# Designing a Helical Binder for a Pentapeptide Repeat Protein

How can a binder grip a surface where charged groups crowd around small nonpolar patches? Its side chains must cover those patches without stranding nearby charges. That is the problem posed by this target, a pentapeptide repeat-containing protein from Phormidium sp. FACHB-1136, whose loops mix arginines and aspartates with leucine, phenylalanine and cysteine.

Target sequence (possibly one domain of the protein): MADETQLARLKAGVDDWNAWREANSEMAIDLERTNLSGANLRRANLSGANLRSTDLSGTNLSGANLCRANLLATFLSAANLSKADLSFTDLRCANLLGADLHKADLSGANLCRADLRDADLRFTDLCDADLRFTDLRDADLSDSNLDDSNLLGANLEGAIR

Starting design, an 82-residue minibinder: DEEKEKKKQEIKYNYMSKVEKLYEEFEEKVEEIEKEYKEENPGSSSEEAEEQLEKKLEKPSEEYDKEREKLEKEYEEEMKKQ

Backbone model:
Amino acid sequence: MADETQLARLKAGVDDWNAWREANSEMAIDLERTNLSGANLRRANLSGANLRSTDLSGTNLSGANLCRANLLATFLSAANLSKADLSFTDLRCANLLGADLHKADLSGANLCRADLRDADLRFTDLCDADLRFTDLRDADLSDSNLDDSNLLGANLEGAIR
Amino acid sequence: DEEKEKKKQEIKYNYMSKVEKLYEEFEEKVEEIEKEYKEENPGSSSEEAEEQLEKKLEKPSEEYDKEREKLEKEYEEEMKKQ
């Protein structure tokens, strides 16, 4: 169940949101099942946030801190996640169709069954990522770090490596 | 308008809830097959186990893909009505 006060605070501006997070670092963030599509969340501190089943399509999340966030079953299609910290996120079943993830940190992320078709994954860190059954068709994985990742059942048709 | 946006969000949430349930069922099958393989083949290499597990999971993976595609089509049809 989403916290409507937190949602309103985030939508009001990232700088104030980040300051609030720093002052309230122990507060659990619950933005589950909310609509943040198209929002400008550049450099937002969303570490550890519950964003399960949230609509983040078309969102600007460049440089955002999403470390250890719960992004299970989120809509992230066409989102800008360039340079974002997505380490240790739960991205299972997430829709990342056409997302810009270049230079993102996805180390240790769980991307099992995620849809990454047409995603820009250039220069990403995918070390230790769980990519089982991930749809990577036509994704650009140039210069990505796939060390110790699990690609069992992943679909790499048309992907650039 | 606000009511139209609430309906769209409800459709998206409902779709993603169904996808999540489908994934949970698939994950259980993967875990079961992995456990059974390791019990029958102790000491197998990770590369050898990976190849065999992929083959054993081919049919469940096809079933998942078919159900996922069905859910996507239903979602697209519901969104067109908005």
């Amino acid at each position: 169940m989403a916290d409507e006060t937190q949602l309103a605070r985030l939508k009001a501006g990232v700088d104030d949101w980040n300051a609030w997070r720093e002052a309230n670092s122990e507060m659990a963030i619950d933005l589950e099942r909310t609509n943040l599509s198209g929002a400008n969340l550049r450099r937002a501190n969303l570490s550890g946030a519950n964003l399960r089943s949230t609509d983040l399509s078309g969102t600007n999340l460049s440089g955002a801190n999403l470390c250890r966030a719960n992004l299970l079953a989120t809509f992230l299609s066409a989102a800008n996640l360039s340079k974002a910290d997505l380490s240790f996120t739960d991205l299972r079943c997430a829709n990342l169709l056409g997302a810009d993830l270049h230079k993102a940190d996805l180390s240790g992320a769980n991307l099992c069954r995620a849809d990454l078709r047409d995603a820009d994954l250039r220069f990403t860190d995918l070390c230790d990522a769980d990519l089982r059954f991930t749809d990577l068709r036509d994704a650009d994985l140039s210069d990505s770090n796939l060390d110790d990742s699990n690609l069992l059942g992943a679909n790499l048709e048309g992907a650039i490596r | 308008d606000e009511e139209k946006e609430k309906k769209k969000q409800e459709i998206k949430y409902n779709y993603m809830s169904k996808v999540e349930k489908l994934y949970e069922e698939f994950e259980e099958k993967v875990e079961e097959i992995e456990k059974e393989y390791k019990e029958e083949n102790p000491g197998s290499s990770s590369e050898e186990a990976e190849e065999q597990l992929e083959k054993k999971l081919e049919k469940p993976s096809e079933e998942y893909d078919k159900e996922r595609e069905k859910l996507e089509k239903e979602y697209e049809e519901e969104m067109k009505k908005q």

Every structure and binding outcome here is a computational estimate, and none has been measured. Each candidate is made from, and compared with, the best design so far, called the working design. Changes are always in the binder, which meets the target with two helices.

## Candidate 1

Glu20, in the first helix, forms a salt bridge with target Arg52 and rests against target Leu72. Should you expect changing Glu20 to Asp to boost binding?

Prediction: No, expect a steep decline. The change is dropped.

The complex cannot be modelled with confidence, so the new contacts are unknown. Aspartate keeps the charge but is one carbon shorter, which suggests that this position needs glutamate's reach.

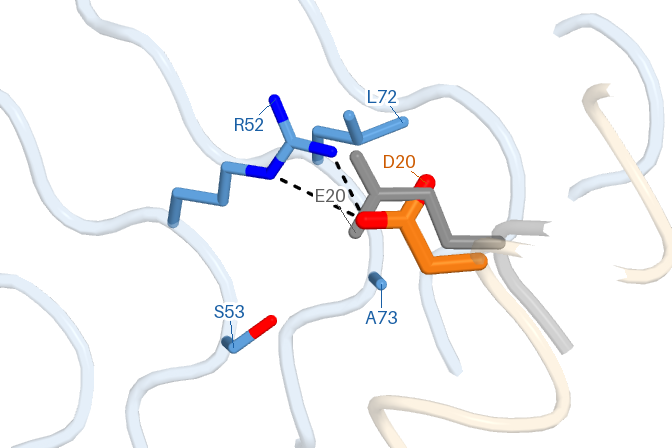
Glu20 to Asp near target Arg52 and Leu72, with the old side chain gray, the new one orange and target residues blue. Dashes in these pictures mark polar contacts in a single prediction; the discussion ignores those that don't recur across predictions.

## Candidate 2

Glu20 pairs with target Arg52, Val30 grazes target Arg132, and Tyr64, in the second helix, lies against target Arg113. Does binding rise after Glu20 to Asp, Val30 to Ala and Tyr64 to Ala?

Prediction: No, it falls sharply. The working design stands.

Again no reliable arrangement emerges. Asp20 alone produces a similar setback, so this candidate says little about either alanine.

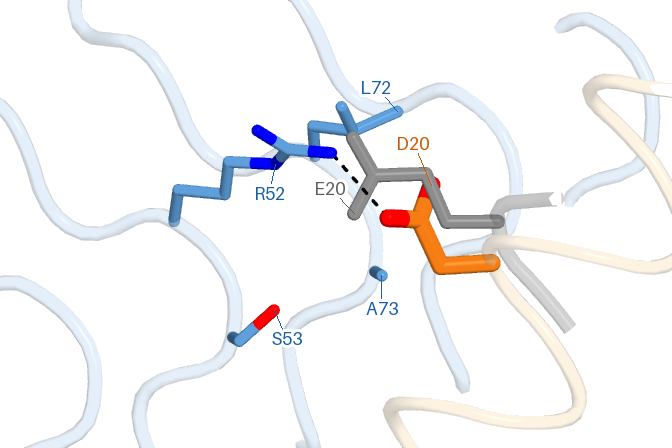
Glu20 to Asp, shown with target Arg52, Ser53, Leu72 and Ala73.

## Candidate 3

Tyr13, in the first helix, leans on target Arg33. Is binding impaired by changing Tyr13 to Phe?

Prediction: Not at all; it is greatly enhanced. Phe13 enters the working design.

The ring keeps its contact with Arg33 and adds target Thr34, Asn35 and Asp55. Nearby, binder Gln9 and Lys12 gain hydrogen bonds to target Asn35 and Ser57, respectively, although binder Tyr23 loses touch with target Cys112. Burying a hydroxyl without a partner is costly, so removing it probably lets the ring settle closer to these loops.

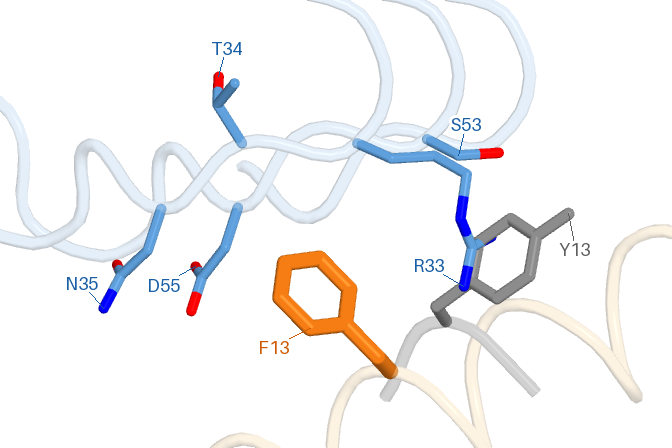
Tyr13 to Phe beside target Arg33, Thr34, Asn35 and Asp55.

## Candidate 4

Tyr15, in the first helix, now only brushes target Phe75, while Asp65, in the second, forms a salt bridge with target Arg113. Do Tyr15 to His and Asp65 to Ile impair binding?

Prediction: Yes, binding is severely impaired. Neither change is kept.

The modelled complex is too uncertain to show contacts. Isoleucine cannot balance an arginine's charge, a plausible cause, but the more polar ring at position 15 may share the blame.

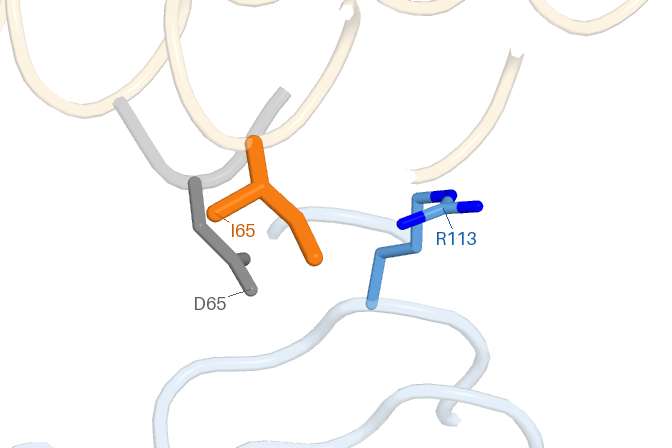
Asp65 to Ile next to target Arg113.

## Candidate 5

Lys12, in the first helix, forms a salt bridge with target Asp55, hydrogen-bonds to target Ser57 and lies along target Phe75. Should you expect Lys12 to Asn to boost binding?

Prediction: No, expect a large decline. Lysine stays.

Asn12 still touches Phe75 and hydrogen-bonds to Asp55, but the salt bridge and the Ser57 bond disappear, as does binder Gln9's hydrogen bond to Asp55. A short, neutral amide seems a poor substitute for a long, positive side chain beside this aspartate.

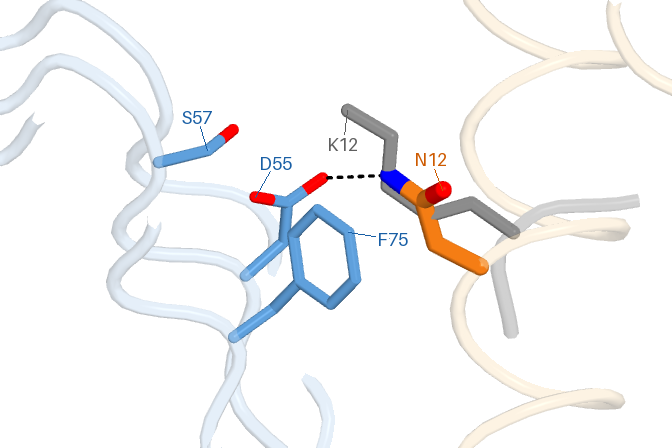
Lys12 to Asn among target Asp55, Ser57 and Phe75.

## Candidate 6

In the first helix, Ser17 skims target Arg33 and Glu27 forms a salt bridge with target Arg92. Leu53, in the second, has no consistent target contact. Does binding rise after Ser17 to Asp, Glu27 to Met and Leu53 to Tyr?

Prediction: Yes, it rises. All three changes carry forward.

Asp17 forms a salt bridge with Arg33, Met27 trades the Arg92 pairing for packing against target Cys112, and Tyr53 grazes target Leu152. Binder Tyr23, Val30 and Leu57 pick up target Cys112, Phe133 and Leu152, respectively, while binder Phe13 loses target Asn35 and Asp55. The new charge pair and wider nonpolar contact could both help, but no single change can be credited.

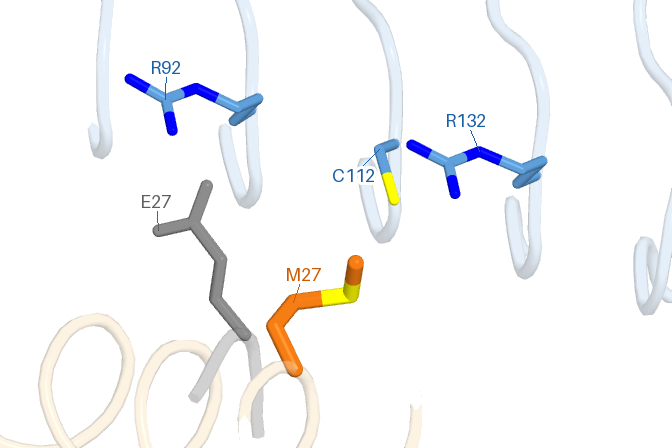
Glu27 to Met near target Arg92, Cys112 and Arg132.

## Candidate 7

Neither Glu24 nor Tyr37, both in the first helix, touches the target consistently. Is binding impaired by Glu24 to Phe and Tyr37 to His?

Prediction: No, it is enhanced. Both changes join the working design.

Phe24 settles against target Leu72, while His37 makes no lasting contact. Covering a leucine with an aromatic ring is the likelier explanation, though the two changes are not tested separately.

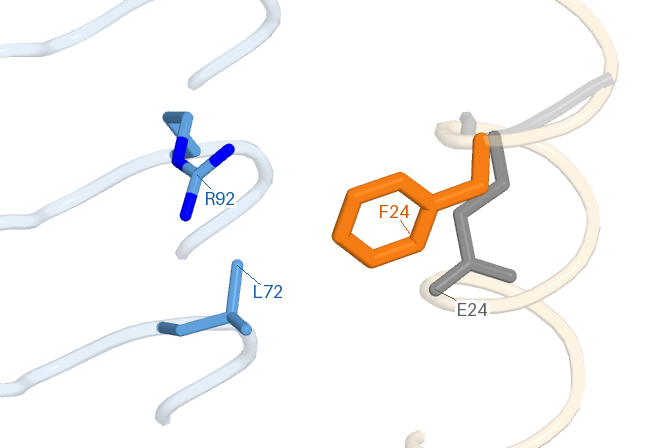
Glu24 to Phe beside target Leu72 and Arg92.

## Candidate 8

In the first helix, Glu10 has no regular partner on the target, and Tyr15 rests on target Phe75. Do Glu10 to Gln and Tyr15 to Phe impair binding?

Prediction: No, binding is left about as it was. The working design stands.

Gln10 only brushes target Arg33, Phe15 keeps the Phe75 contact, and binder Glu20 slips off target Ala73. The preserved ring contact may be why so little changes.

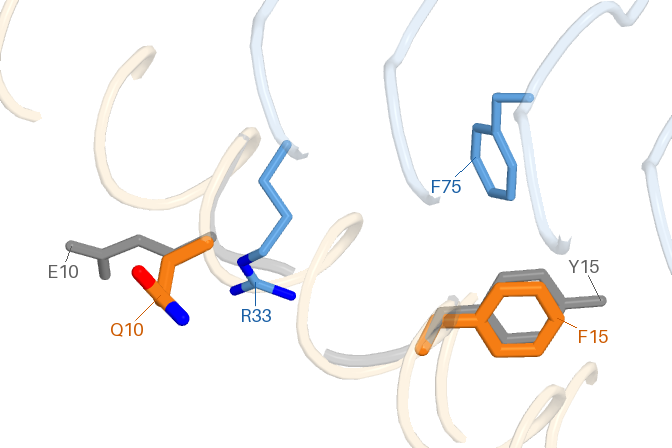
Tyr15 to Phe and Glu10 to Gln, with target Phe75 and Arg33.

## Candidate 9

Met16, in the first helix, nestles against target Ser53, Asp55 and Phe75. Leu57, in the second, touches target Phe133 and Leu152. Should you expect Met16 to Arg and Leu57 to Phe to boost binding?

Prediction: No, expect a decline. Both changes are discarded.

Arg16 hydrogen-bonds to the backbone of target Ala73 and Cys93 and touches Ala73 and Phe75, while Phe57 keeps leucine's partners. Binder Glu34 gains a salt bridge with target Arg132, but binder Gln9, Val19 and Glu20 each lose a contact. The new polar bonds may not repay the cost of burying a charge, although the bulkier Phe57 could also contribute.

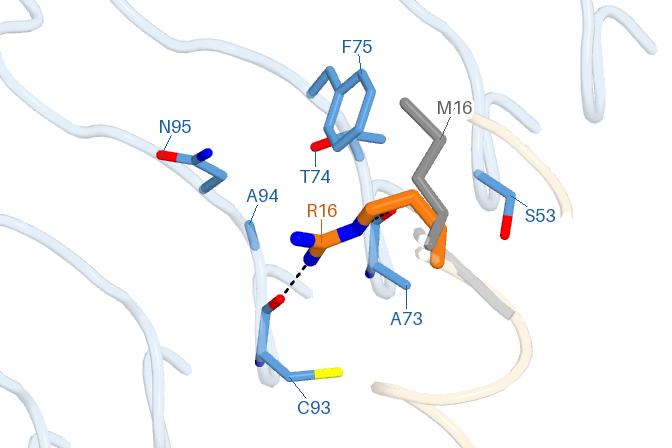
Met16 to Arg near target Ser53, Ala73, Phe75 and Cys93.

## Candidate 10

Tyr23, in the first helix, sits among target Arg92, Cys93, Cys112 and Arg113. Glu72, in the second, forms a salt bridge with target Arg117. Does binding rise after Tyr23 to Arg and Glu72 to Lys?

Prediction: No, it falls steeply. Neither change is kept.

No trustworthy model of the complex results. Both changes put positive charge where target arginines lie, so repulsion is a reasonable guess, along with the loss of the tyrosine ring.

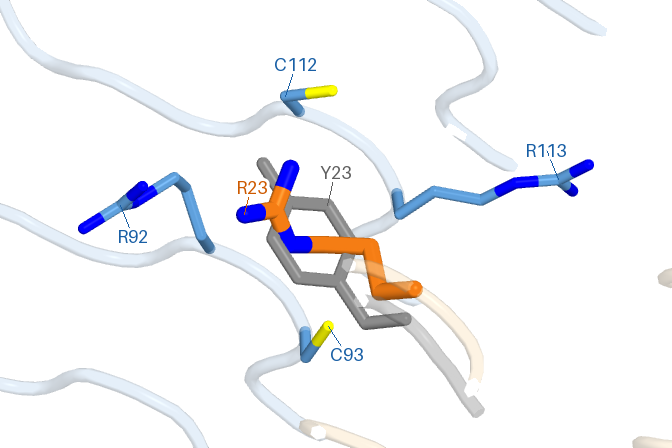
Tyr23 to Arg amid target Arg92, Cys93, Cys112 and Arg113.

## Candidate 11

Lys8, in the first helix, and Lys55, in the second, have no sustained contact with the target. Is binding impaired by Lys8 to Ile and Lys55 to Arg?

Prediction: No, it is essentially preserved. The working design stands.

Neither new side chain engages the target, which probably explains the indifference.

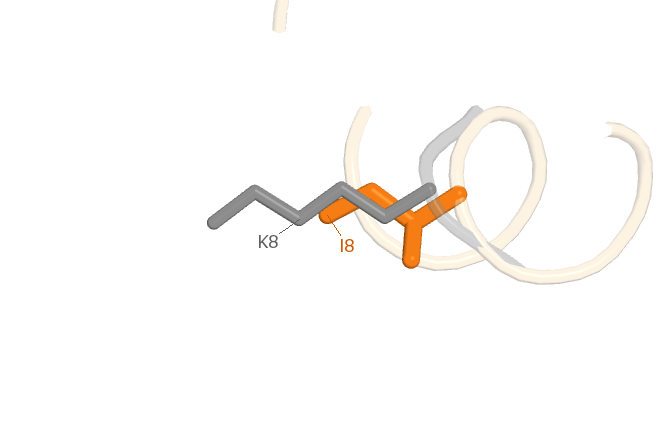
Lys8 to Ile, with no target residue close enough to draw.

## Candidate 12

Tyr15 lies against target Phe75. Does Tyr15 to Phe, on its own, impair binding?

Prediction: No, binding stays about level. The change is not adopted.

Phe15 holds the same contact, and binder Gln9 adds packing against target Asp55. This hydroxyl appears to matter little, unlike the one at position 13, so the same change can have different effects two residues apart.

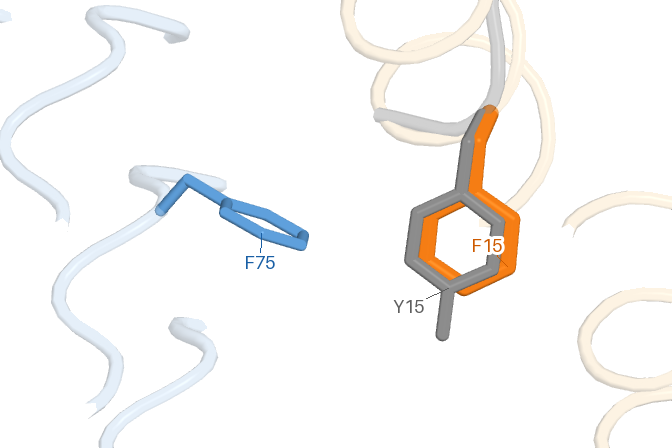
Tyr15 to Phe against target Phe75.

## Candidate 13

Gln9, in the first helix, hydrogen-bonds to target Asn35 and Asp55. Val30 touches target Phe133, and Tyr64 lies along target Arg113. Should you expect Gln9 to Met, Val30 to Ala and Tyr64 to Phe to boost binding?

Prediction: No, expect a large decline. All three are dropped.

Met9 still touches Asn35 but loses the hydrogen bonds, Ala30 no longer reaches Phe133, and Phe64 stays on Arg113. The lost polar bonds and packing are both plausible causes, and a new hydrogen bond from binder Ser61 to Arg113 evidently does not compensate.

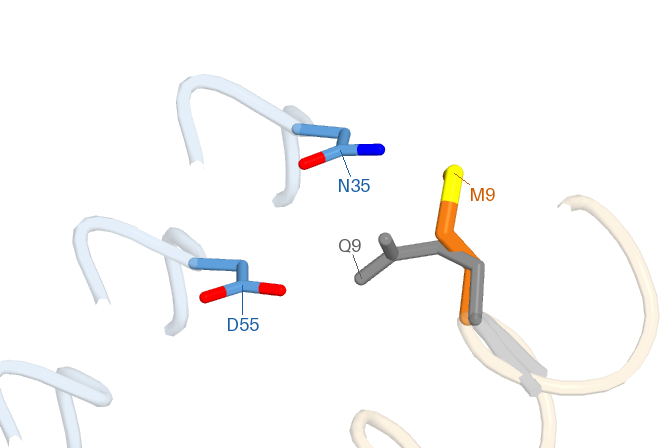
Gln9 to Met beside target Asn35 and Asp55.

## Candidate 14

Tyr23 spans target Arg92, Cys93, Cys112 and Arg113, and its neighbor Phe24 covers target Leu72. Does binding rise after Tyr23 to Ile and Phe24 to Met?

Prediction: No, it drops sharply. Both rings stay.

Ile23 retains only Cys93 and Arg113, and Met24 merely skims Leu72 and Arg92. Farther away, binder Val30 and Leu57 lose target Phe133 and Leu152, respectively. Nonpolar character alone seems insufficient, and the breadth of one or both rings probably helps seat the binder.

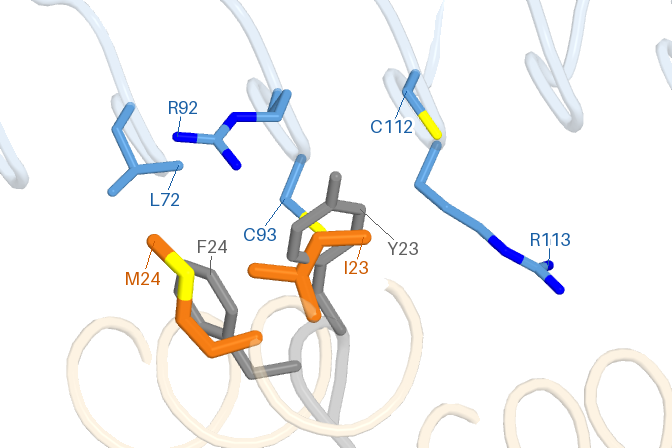
Tyr23 to Ile and Phe24 to Met, with target Leu72, Arg92, Cys93, Cys112 and Arg113.

## Candidate 15

Phe13 touches target Arg33 and Thr34, while Leu57 bridges target Phe133 and Leu152. Is binding impaired by Phe13 to Tyr and Leu57 to Met?

Prediction: Yes, badly impaired. The working design stands.

Tyr13 keeps only Arg33, Met57 keeps only Phe133, and binder Gln9 loses its hydrogen bond to target Asn35. Candidate 3 points to the restored hydroxyl as the main suspect, though Met57 may add to the loss.

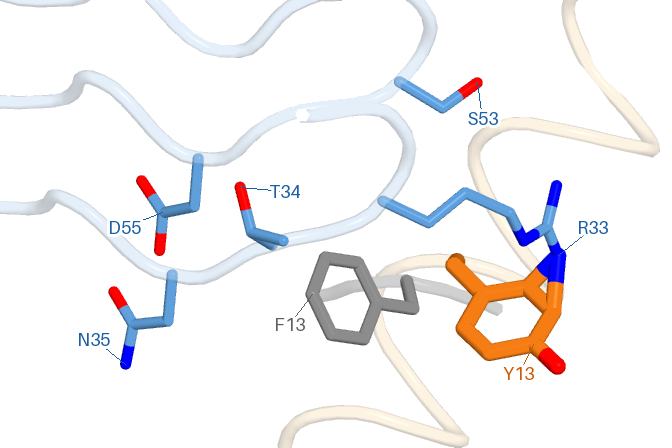
Phe13 to Tyr near target Arg33, Thr34, Asn35 and Asp55.

## Candidate 16

Val30 rests on target Phe133, and Ser61, in the second helix, lightly touches target Arg113 and Phe133. Do Val30 to Leu and Ser61 to Tyr impair binding?

Prediction: Yes, binding is severely impaired. Neither change is kept.

Both new side chains contact Phe133, but binder Glu54 and Leu57 lose target Leu152. The added bulk from one or both may prop the second helix away from the target.

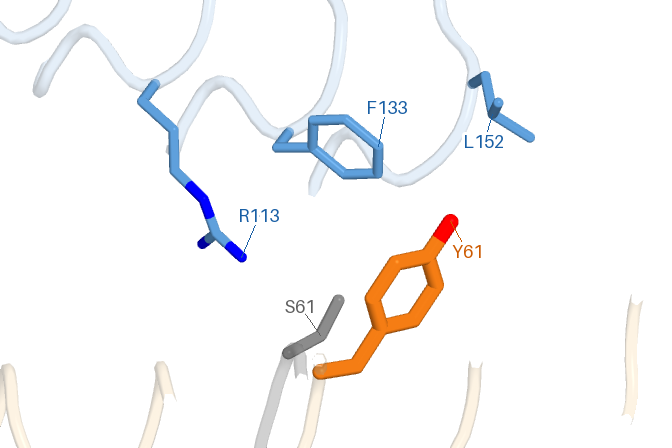
Ser61 to Tyr among target Arg113, Phe133 and Leu152.

## The resulting design

The best design is candidate 7, which carries Tyr13 to Phe, Ser17 to Asp, Glu24 to Phe, Glu27 to Met, Tyr37 to His and Leu53 to Tyr. It is predicted to bind far better than the starting design, and its interface is modelled with confidence.

Final sequence: DEEKEKKKQEIKFNYMDKVEKLYFEFMEKVEEIEKEHKEENPGSSSEEAEEQYEKKLEKPSEEYDKEREKLEKEYEEEMKKQ

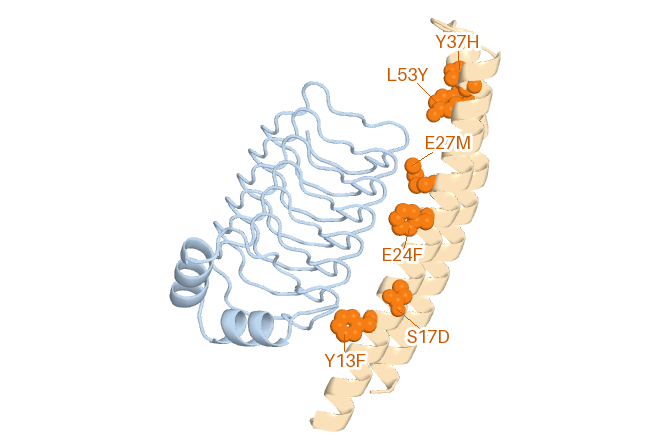
The final complex, with the target pale blue, the binder pale orange and side chains that differ from the start as orange spheres.

## What this target wants

The clearest preferences in the predictions come from single changes in the binder's first helix. They favor phenylalanine over tyrosine at position 13, against target Arg33 and Thr34; lysine over asparagine at 12, for target Asp55; and glutamate over aspartate at 20, for target Arg52. Either tyrosine or phenylalanine serves at 15, against target Phe75.

Evidence from combined changes is less certain. It favors broad rings at binder positions 23 and 24, over the target's cysteines and Leu72, and methionines at 16 and 27, near target Phe75 and Cys112. It also favors a hydrogen-bonding Gln9 and acidic side chains at 17, 65 and 72, facing target Arg33, Arg113 and Arg117, respectively. Around target Phe133 and Leu152, the modest sizes of binder Val30, Leu57 and Ser61 appear to fit.

The predictions argue against shortening the charged side chains at 12 and 20, placing positive charge beside the target's arginines, burying an arginine at 16 and crowding the patch around target Phe133.